# Mutating a nanobody against a DUF4363 protein

The target is a DUF4363 domain-containing protein from Bacillales.

Target sequence: MVKRISLMLLAFIVLSGCSTGSKEFKVQMNAIEQQLISEDWEALSPQLNTLVEAYDKNKWKIQLLGDEGEYERLYESINRLRAAVDSKDAESASLELATLKTIVQDIYSL

Starting nanobody, numbered sequentially: EVQLVESGGGLVQAGGSLRLSCVASGITISGKSMAWYRQPPGNERDWVATITDSDTYYADSVKGRFTVSRDNAKNTLYLQMNSLEPEDTATYYCWDNFTGIWGQGTLVTVSS

Predicted structure:
Amino acid sequence: MVKRISLMLLAFIVLSGCSTGSKEFKVQMNAIEQQLISEDWEALSPQLNTLVEAYDKNKWKIQLLGDEGEYERLYESINRLRAAVDSKDAESASLELATLKTIVQDIYSL
Amino acid sequence: EVQLVESGGGLVQAGGSLRLSCVASGITISGKSMAWYRQPPGNERDWVATITDSDTYYADSVKGRFTVSRDNAKNTLYLQMNSLEPEDTATYYCWDNFTGIWGQGTLVTVSS
């Protein structure tokens, strides 16, 4: 009974955190998209740093829900997006943002 | 529900200082990413400053003059604005990066 209750509480905490994590990533990716449309390069670097912080904060949940491949692809996508933003390459940044959105959707769809 | 309410705007002479406040309700701001934006009259909204769990970031136009901070006990975000210039005239908004919620804005007018 205690073991089953503890597993149910852990599952509830993880599921609640996944919904919150998905929403946080969506808000931040939307902000990046708007900043790219506006070509607000100055705001994009801090916005990417907030995305990395969200990734770090949610890393343990992502590892529980997905395999290590999904986790590594997310990190690699964020780094490619940062490189495109640092180069002020709007086309590459937009393409990588689309990839990032797909990876986040894949992680949280299950 | 989540609300952000800015205050502290007003008329100030060039070279002066103001401190803006953004009081949050319905959400705890400690450890979260939050930002200040401003909208000059007749212009688009521009990013001013961001505070994260670990760092602060500033637009080049305000670096060294503005400081973003928070008071967790009051659930309040601050923007200290020093050495104000007429170009700083704008409506200032706080933004919660976690929920995507905007405040209603507070007007700052800097006269020469």
């Amino acid at each position: 009974m205690v073991k089953r209750i503890s597993l149910m509480l852990l599952a509830f905490i993880v599921l609640s955190g996944c919904s919150t994590g998905s929403k946080e990533f969506k808000v931040q990716m939307n902000a990046i998209e708007q900043q790219l449309i506006s070509e607000d390069w100055e705001a994009l670097s801090p916005q990417l740093n907030t995305l990395v912080e969200a990734y770090d904060k949610n890393k343990w949940k992502i590892q529980l829900l997905g395999d290590e491949g999904e986790y590594e692809r997310l990190y690699e996508s964020i780094n490619r997006l940062r490189a495109a933003v640092d180069s002020k390459d709007a086309e590459s940044a937009s393409l990588e943002l689309a990839t990032l959105k797909t990876i986040v959707q894949d992680i949280y769809s299950l | 529900e989540v609300q952000l309410v800015e205050s502290g705007g007003g008329l100030v002479q060039a070279g002066g200082s103001l401190r803006l406040s953004c009081v949050a309700s319905g959400i705890t701001i400690s450890g979260k990413s939050m930002a200040w934006y401003r909208q000059p009259p007749g212009n688009e909204r521009d990013w001013v400053a961001t505070i994260t769990d670990s760092d602060t970031y500033y637009a080049d136009s305000v670096k060294g003059r503005f400081t973003v901070s928070r008071d967790n006990a009051k659930n309040t975000l601050y923007l200290q604005m020093n050495s104000l210039e007429p170009e700083d005239t704008a409506t200032y908004y706080c933004w919660d990066n976690f929920t995507g919620i905007w405040g209603q804005g507070t007007l700052v007018t800097v006269s020469s």

All structures here are computed rather than measured, so every effect on binding is a prediction.

## Phe98Ser and Thr99Arg

In the nanobody's CDR3, Phe98 packs against target Thr20 and Glu24, while Thr99 grazes Val27. Mutating them is expected to reduce affinity sharply. No reliable pose emerges, so the cause is unclear, and the starting design remains the current lead.

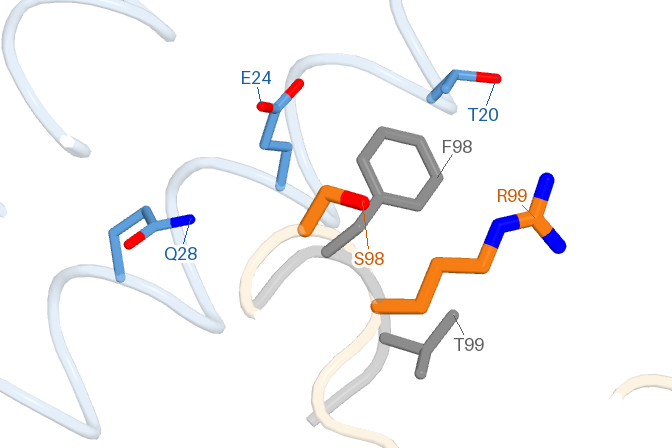
Phe98Ser and Thr99Arg near target Thr20, Glu24 and Gln28, with old side chains gray, new ones orange and target residues blue. Here and below, any dashes link polar atoms that lie close in one sampled model; only those that persist from model to model count as bonds in the text.

## Ser33Tyr, Ser54Arg and Trp95Leu

Nanobody Ser33 (CDR1) rests on target Thr50, Ser54 (CDR2) hydrogen-bonds to Glu53, and Trp95 (CDR3) lies against Ala31. Predicted affinity falls steeply, with no dependable pose. Tyrosine may crowd the helix, while leucine offers less surface than tryptophan.

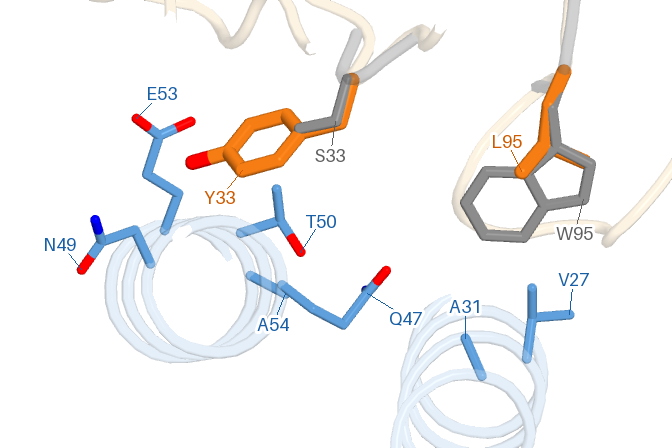
Ser33Tyr and Trp95Leu near target Ala31 and Thr50, overlaid on the earlier pose.

## Asp53Val, Ser54Lys and Tyr57Phe

In CDR2, Asp53's backbone and Ser54 hydrogen-bond to target Glu53. Tyr57 covers target Pro46 and Asn49, hydrogen-bonding to the latter. This variant is expected to reduce affinity greatly. Its placement is uncertain, but removing two hydroxyls may cost hydrogen bonds.

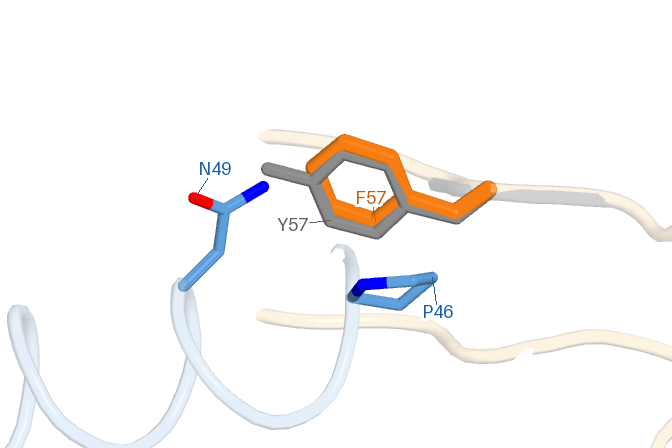
Tyr57Phe near target Pro46 and Asn49, overlaid on the earlier pose.

## Ser54Gly, Tyr57Phe and Gly100Phe

The same two CDR2 hydroxyls, bonded to target Glu53 and Asn49, are removed, and CDR3's Gly100, which brushes Val27, gains a ring. A large affinity loss is expected. Without a credible pose, lost bonds and added bulk remain equally plausible causes.

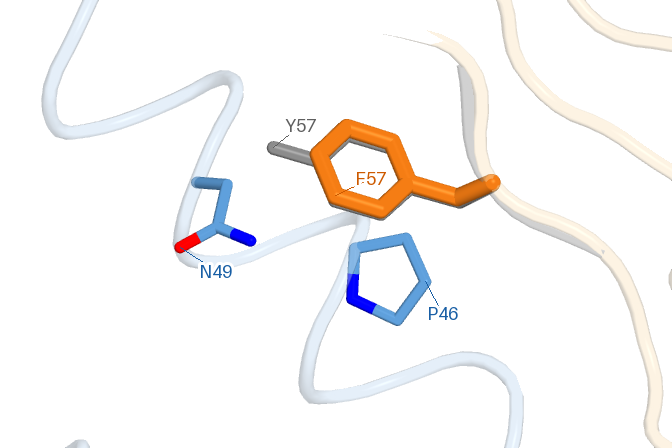
Tyr57Phe beside target Pro46 and Asn49, superimposed on the earlier pose.

## Ser33His, Asn97Phe and Phe98Tyr

Nanobody Asn97, in CDR3, lies against target Gln28 and hydrogen-bonds to Gln47 and Thr50. Ser33 also meets Thr50, and Phe98 meets Thr20 and Glu24. The mutations are expected to reduce affinity markedly. The pose is unresolved, though phenylalanine cannot reproduce the amide's hydrogen bonds.

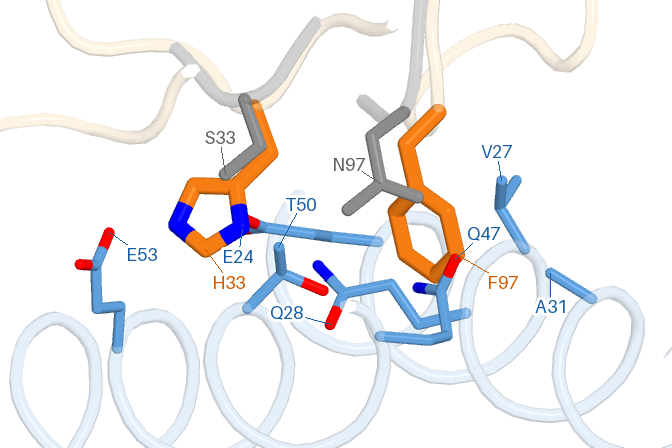
Asn97Phe and Ser33His near target Gln28, Gln47 and Thr50, overlaid on the earlier pose.

## Thr52Ser and Phe98Ser

CDR2's Thr52 both touches and hydrogen-bonds to target Glu53, while Phe98 covers Thr20 and Glu24. This pair is expected to enhance affinity and becomes the current lead.

Nanobody Ser52 keeps the hydrogen bond, and Ser98 still touches target Glu24. Ser54 adds a backbone bond to target Glu53, although Asp53 now sits near that like charge and Tyr57 loses its bond to Asn49. Dropping threonine's methyl may let CDR2 settle better, but neither mutation is tested alone.

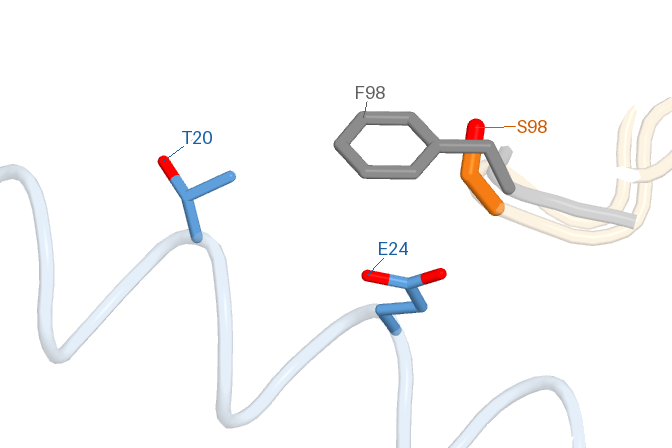
Phe98Ser beside target Thr20 and Glu24.

## Asp53Asn and Tyr57Phe

Nanobody Asp53 now forms a salt bridge with target Lys57 besides its backbone bond to Glu53, and Tyr57 rests on Pro46 and Asn49. Much lower affinity is expected, with no trustworthy pose. Neutralizing the aspartate may contribute, though Tyr57Phe recurs among the poor variants.

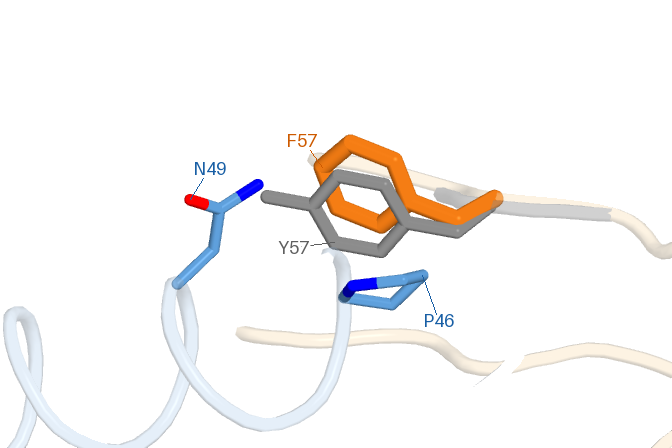
Tyr57Phe with target Pro46 and Asn49, laid onto the earlier pose.

## Gly31Phe, Ser33Leu and Ala59Asn

In CDR1, Gly31's backbone hydrogen-bonds to target Lys57 and Ser33 meets Thr50, while CDR2's Ala59 skims Glu42. Enlarging all three is expected to reduce affinity substantially. No convincing complex forms, perhaps because CDR1 has little room for hydrophobic bulk.

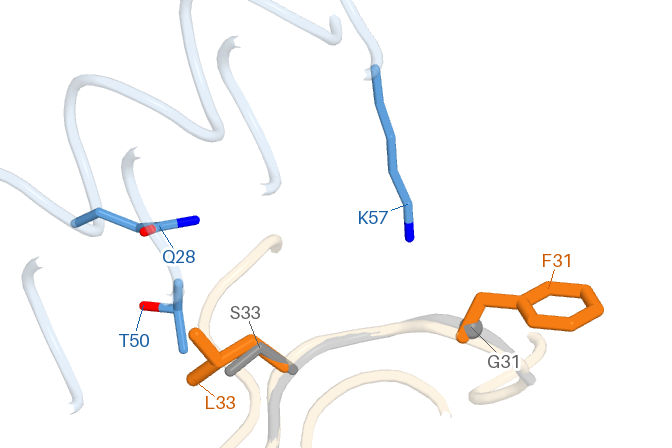
Ser33Leu and Gly31Phe near target Thr50 and Lys57, overlaid on the earlier pose.

## Tyr57His and Asn97Glu

Nanobody Tyr57 covers target Pro46 and Asn49, and Asn97 bonds to Gln47 and Thr50. Expected affinity drops heavily, and the pose is uncertain. Histidine provides a smaller ring, while glutamate adds length and charge where a neutral amide fits.

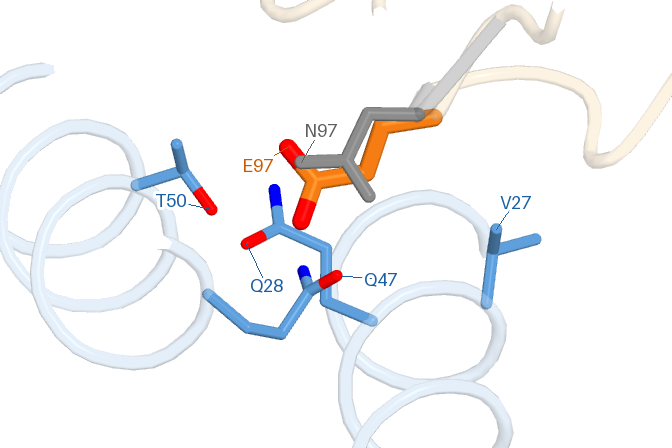
Asn97Glu near target Gln28, Gln47 and Thr50, overlaid on the earlier pose.

## Tyr57Met and Gly100Phe

Nanobody Tyr57 lies over target Pro46 and Asn49, whereas Gly100 hardly reaches Val27. These mutations are expected to reduce affinity severely, leaving no reliable pose. Methionine may be a poor substitute for a flat ring against proline, or phenylalanine may distort CDR3.

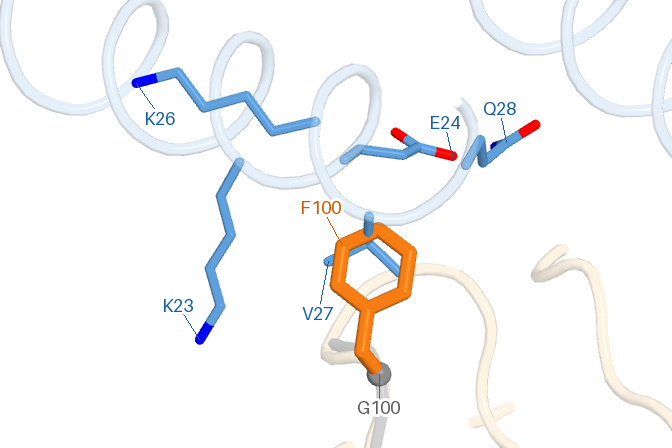
Gly100Phe near target Lys23 and Val27, overlaid on the earlier pose.

## Ser52Lys, Asp96Val and Asn97Tyr

Nanobody Ser52 bonds to target Glu53 and Asn97 to Gln47 and Thr50, while CDR3's Asp96 has no lasting contact. The prediction is a major affinity loss without a settled pose. Both short hydrogen-bonding side chains give way to larger ones that may not fit.

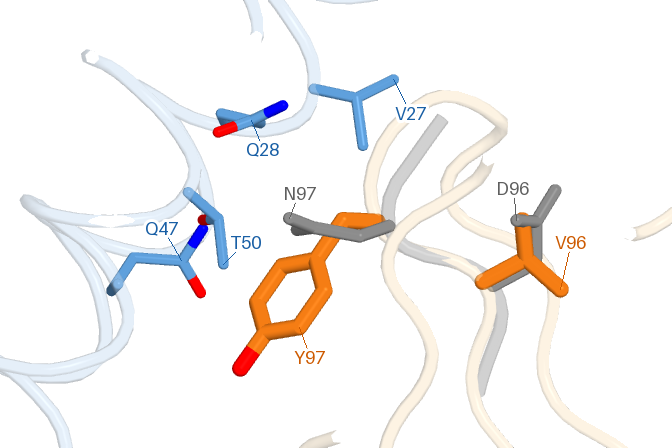
Asn97Tyr and Asp96Val near target Gln28, Gln47 and Thr50, overlaid on the earlier pose.

## Asn97Asp and Ser98Trp

Nanobody Asn97 bonds to target Gln47 and Thr50, and neighboring Ser98 touches Glu24. The pair is expected to reduce affinity considerably, and its placement is doubtful. Aspartate keeps asparagine's shape but lacks its hydrogen-bond donor, though tryptophan's bulk could also be responsible.

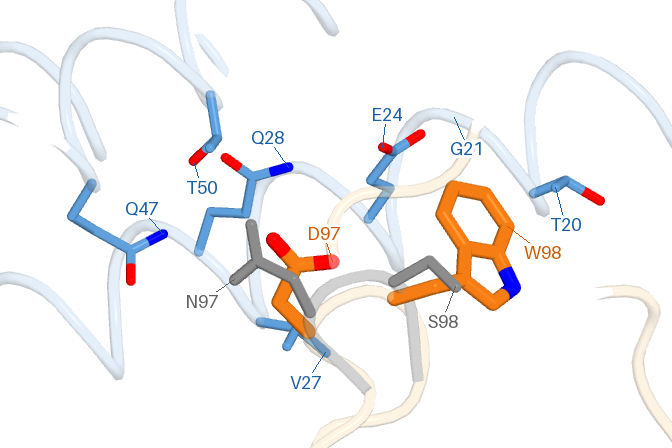
Asn97Asp and Ser98Trp near target Glu24, Gln47 and Thr50, overlaid on the earlier pose.

## Gly31Pro, Ser52Val and Thr99Asn

Nanobody Gly31 bonds through its backbone to target Lys57, Ser52 bonds to Glu53, and Thr99 brushes Lys23 and Val27. Far weaker binding is predicted, again without a dependable pose. Valine has no hydroxyl to offer, and proline may force CDR1 out of shape.

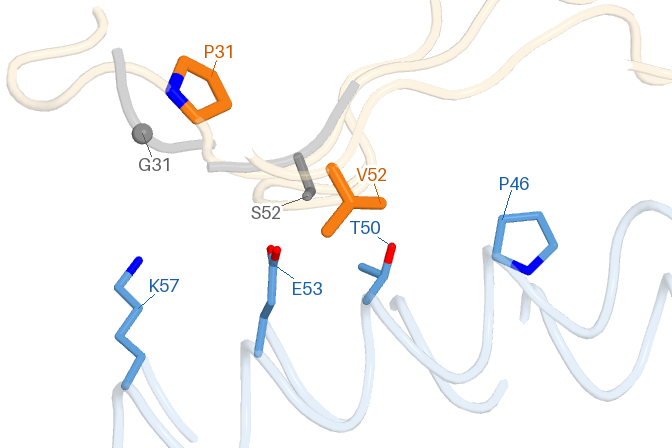
Ser52Val and Gly31Pro near target Glu53 and Lys57.

## Lys32Asp, Asp53Glu and Thr99Arg

CDR1's Lys32 makes no persistent contact, and nanobody Thr99 skims target Lys23 and Val27. Nanobody Asp53 pairs with target Lys57 and bonds through its backbone to Glu53, despite their like charges. This variant is expected to enhance affinity and takes over as the current lead.

Nanobody Asp32 stays clear of the target, Arg99 remains marginal, and the new Glu53 only grazes target Glu53, giving up the salt bridge. Ser98 gains a hydrogen bond to target Glu24. That bond and eased repulsion may help, but the contacts single out no mutation. Ser98 and Arg99, unfavorable together in the first variant, evidently depend on their context.

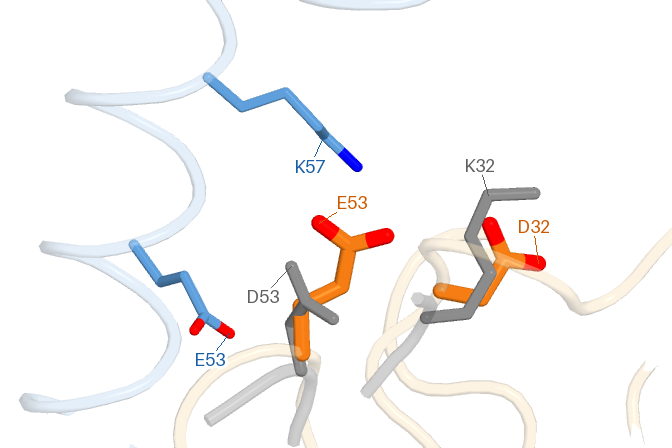
Asp53Glu and Lys32Asp near target Glu53 and Lys57.

## Asp32Tyr, Ser52Thr and Ser98Asn

Nanobody Asp32 has no stable partner, Ser52 bonds to target Glu53, and Ser98 bonds to Glu24. The changes are expected to reduce affinity sharply.

Thr52 bonds to target Asn49 and Glu53, but Tyr32 and Asn98 make only glancing contacts. Nanobody Asn97 loses its hold on target Gln28 and Gln47, and Trp95 leaves Val27. A displaced CDR3 probably outweighs the gains elsewhere.

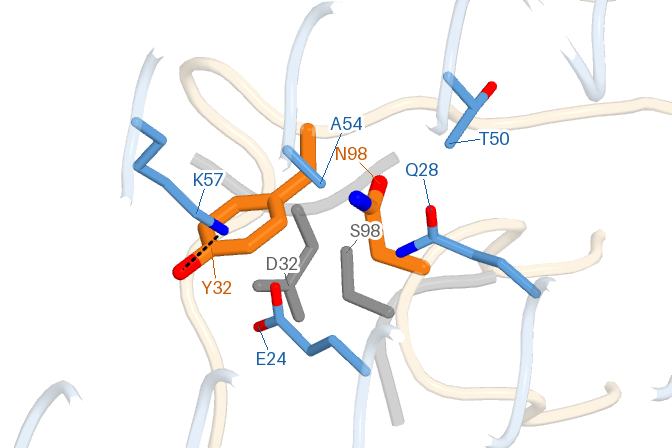
Ser98Asn and Asp32Tyr near target Glu24, Gln28 and Lys57.

## Gly31Glu, Ser54Met and Asn97Ser

Nanobody Gly31 now just brushes target Lys57, Ser54 bonds to Glu53 through backbone and side chain, and Asn97 bonds to Gln47 and Thr50. A steep decline in affinity is expected.

Glu31 forms no salt bridge, Met54 merely leans on target Glu53, and Ser97 scarcely reaches Gln47. Losing hydrogen bonds in both CDR2 and CDR3 is the likely cause.

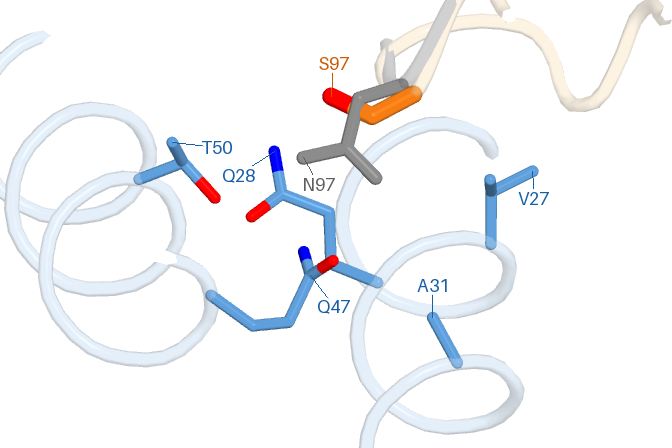
Asn97Ser near target Gln28, Gln47 and Thr50.

## Ser52Arg and Ala59Arg

Nanobody Ser52 bonds to target Glu53, and Ala59 lightly touches Glu42. Two arginines here are expected to reduce affinity.

Both form salt bridges, Arg52 with target Glu53 and Arg59 with Asp40 and Glu42. However, nanobody Ser54 loses its side-chain bond to target Glu53, and Tyr57 and Asn97 lose some packing. Exposed charge pairs may not repay that disturbance.

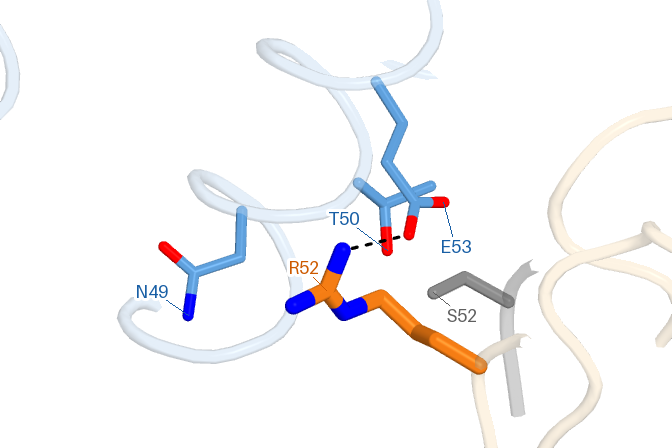
Ser52Arg beside target Asn49, Thr50 and Glu53.

## Ser98Asp and Gly100Met

Nanobody Ser98 bonds to target Glu24, and Gly100 grazes Val27. This variant is expected to reduce affinity greatly and is not carried forward. No reliable pose emerges, but aspartate would probably repel the glutamate, and methionine may crowd the loop.

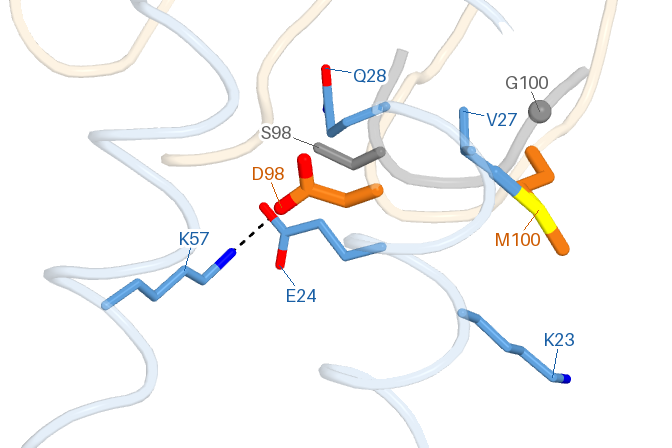
Ser98Asp and Gly100Met near target Glu24 and Val27.

## The final design and what the target favors

The best design carries Lys32Asp, Thr52Ser, Asp53Glu, Phe98Ser and Thr99Arg. It has a confidently modeled interface and is expected to enhance affinity greatly over the start.

Final sequence: EVQLVESGGGLVQAGGSLRLSCVASGITISGDSMAWYRQPPGNERDWVATISESDTYYADSVKGRFTVSRDNAKNTLYLQMNSLEPEDTATYYCWDNSRGIWGQGTLVTVSS

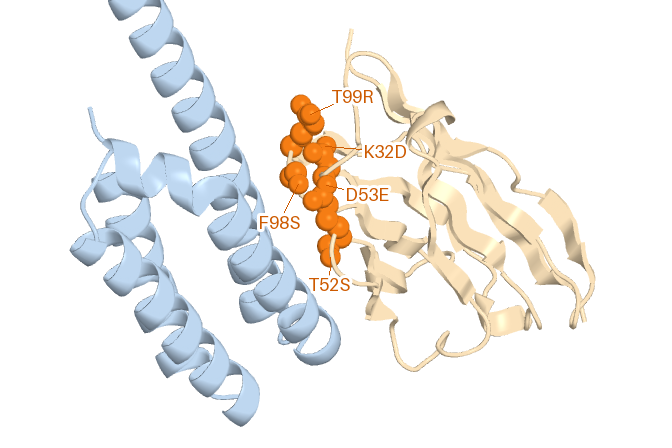
The final complex, with the target pale blue, the nanobody pale orange and mutated side chains as orange spheres.

The predictions favor short, neutral hydrogen-bonding side chains against this helical surface. Nanobody Ser52 and Ser54 engage target Glu53, Ser98 engages Glu24, and Asn97 links Gln47 and Thr50, with little Ser33 also resting on Thr50. Aromatic rings supply the packing: Tyr57 on target Pro46 and Asn49, Trp95 on Val27, and framework Trp47 on Glu42, Ala43 and Pro46. Framework Asp60 adds a backbone bond to target Glu42.

The predictions argue against replacing nanobody Ser54, Tyr57 or Asn97, enlarging positions 31, 33 or 100, and trading short hydrogen bonds for long salt bridges. Charge changes appear best tolerated at the margins, at positions 32 and 99. Because every variant combines mutations, these preferences are inferred from recurring patterns rather than isolated effects.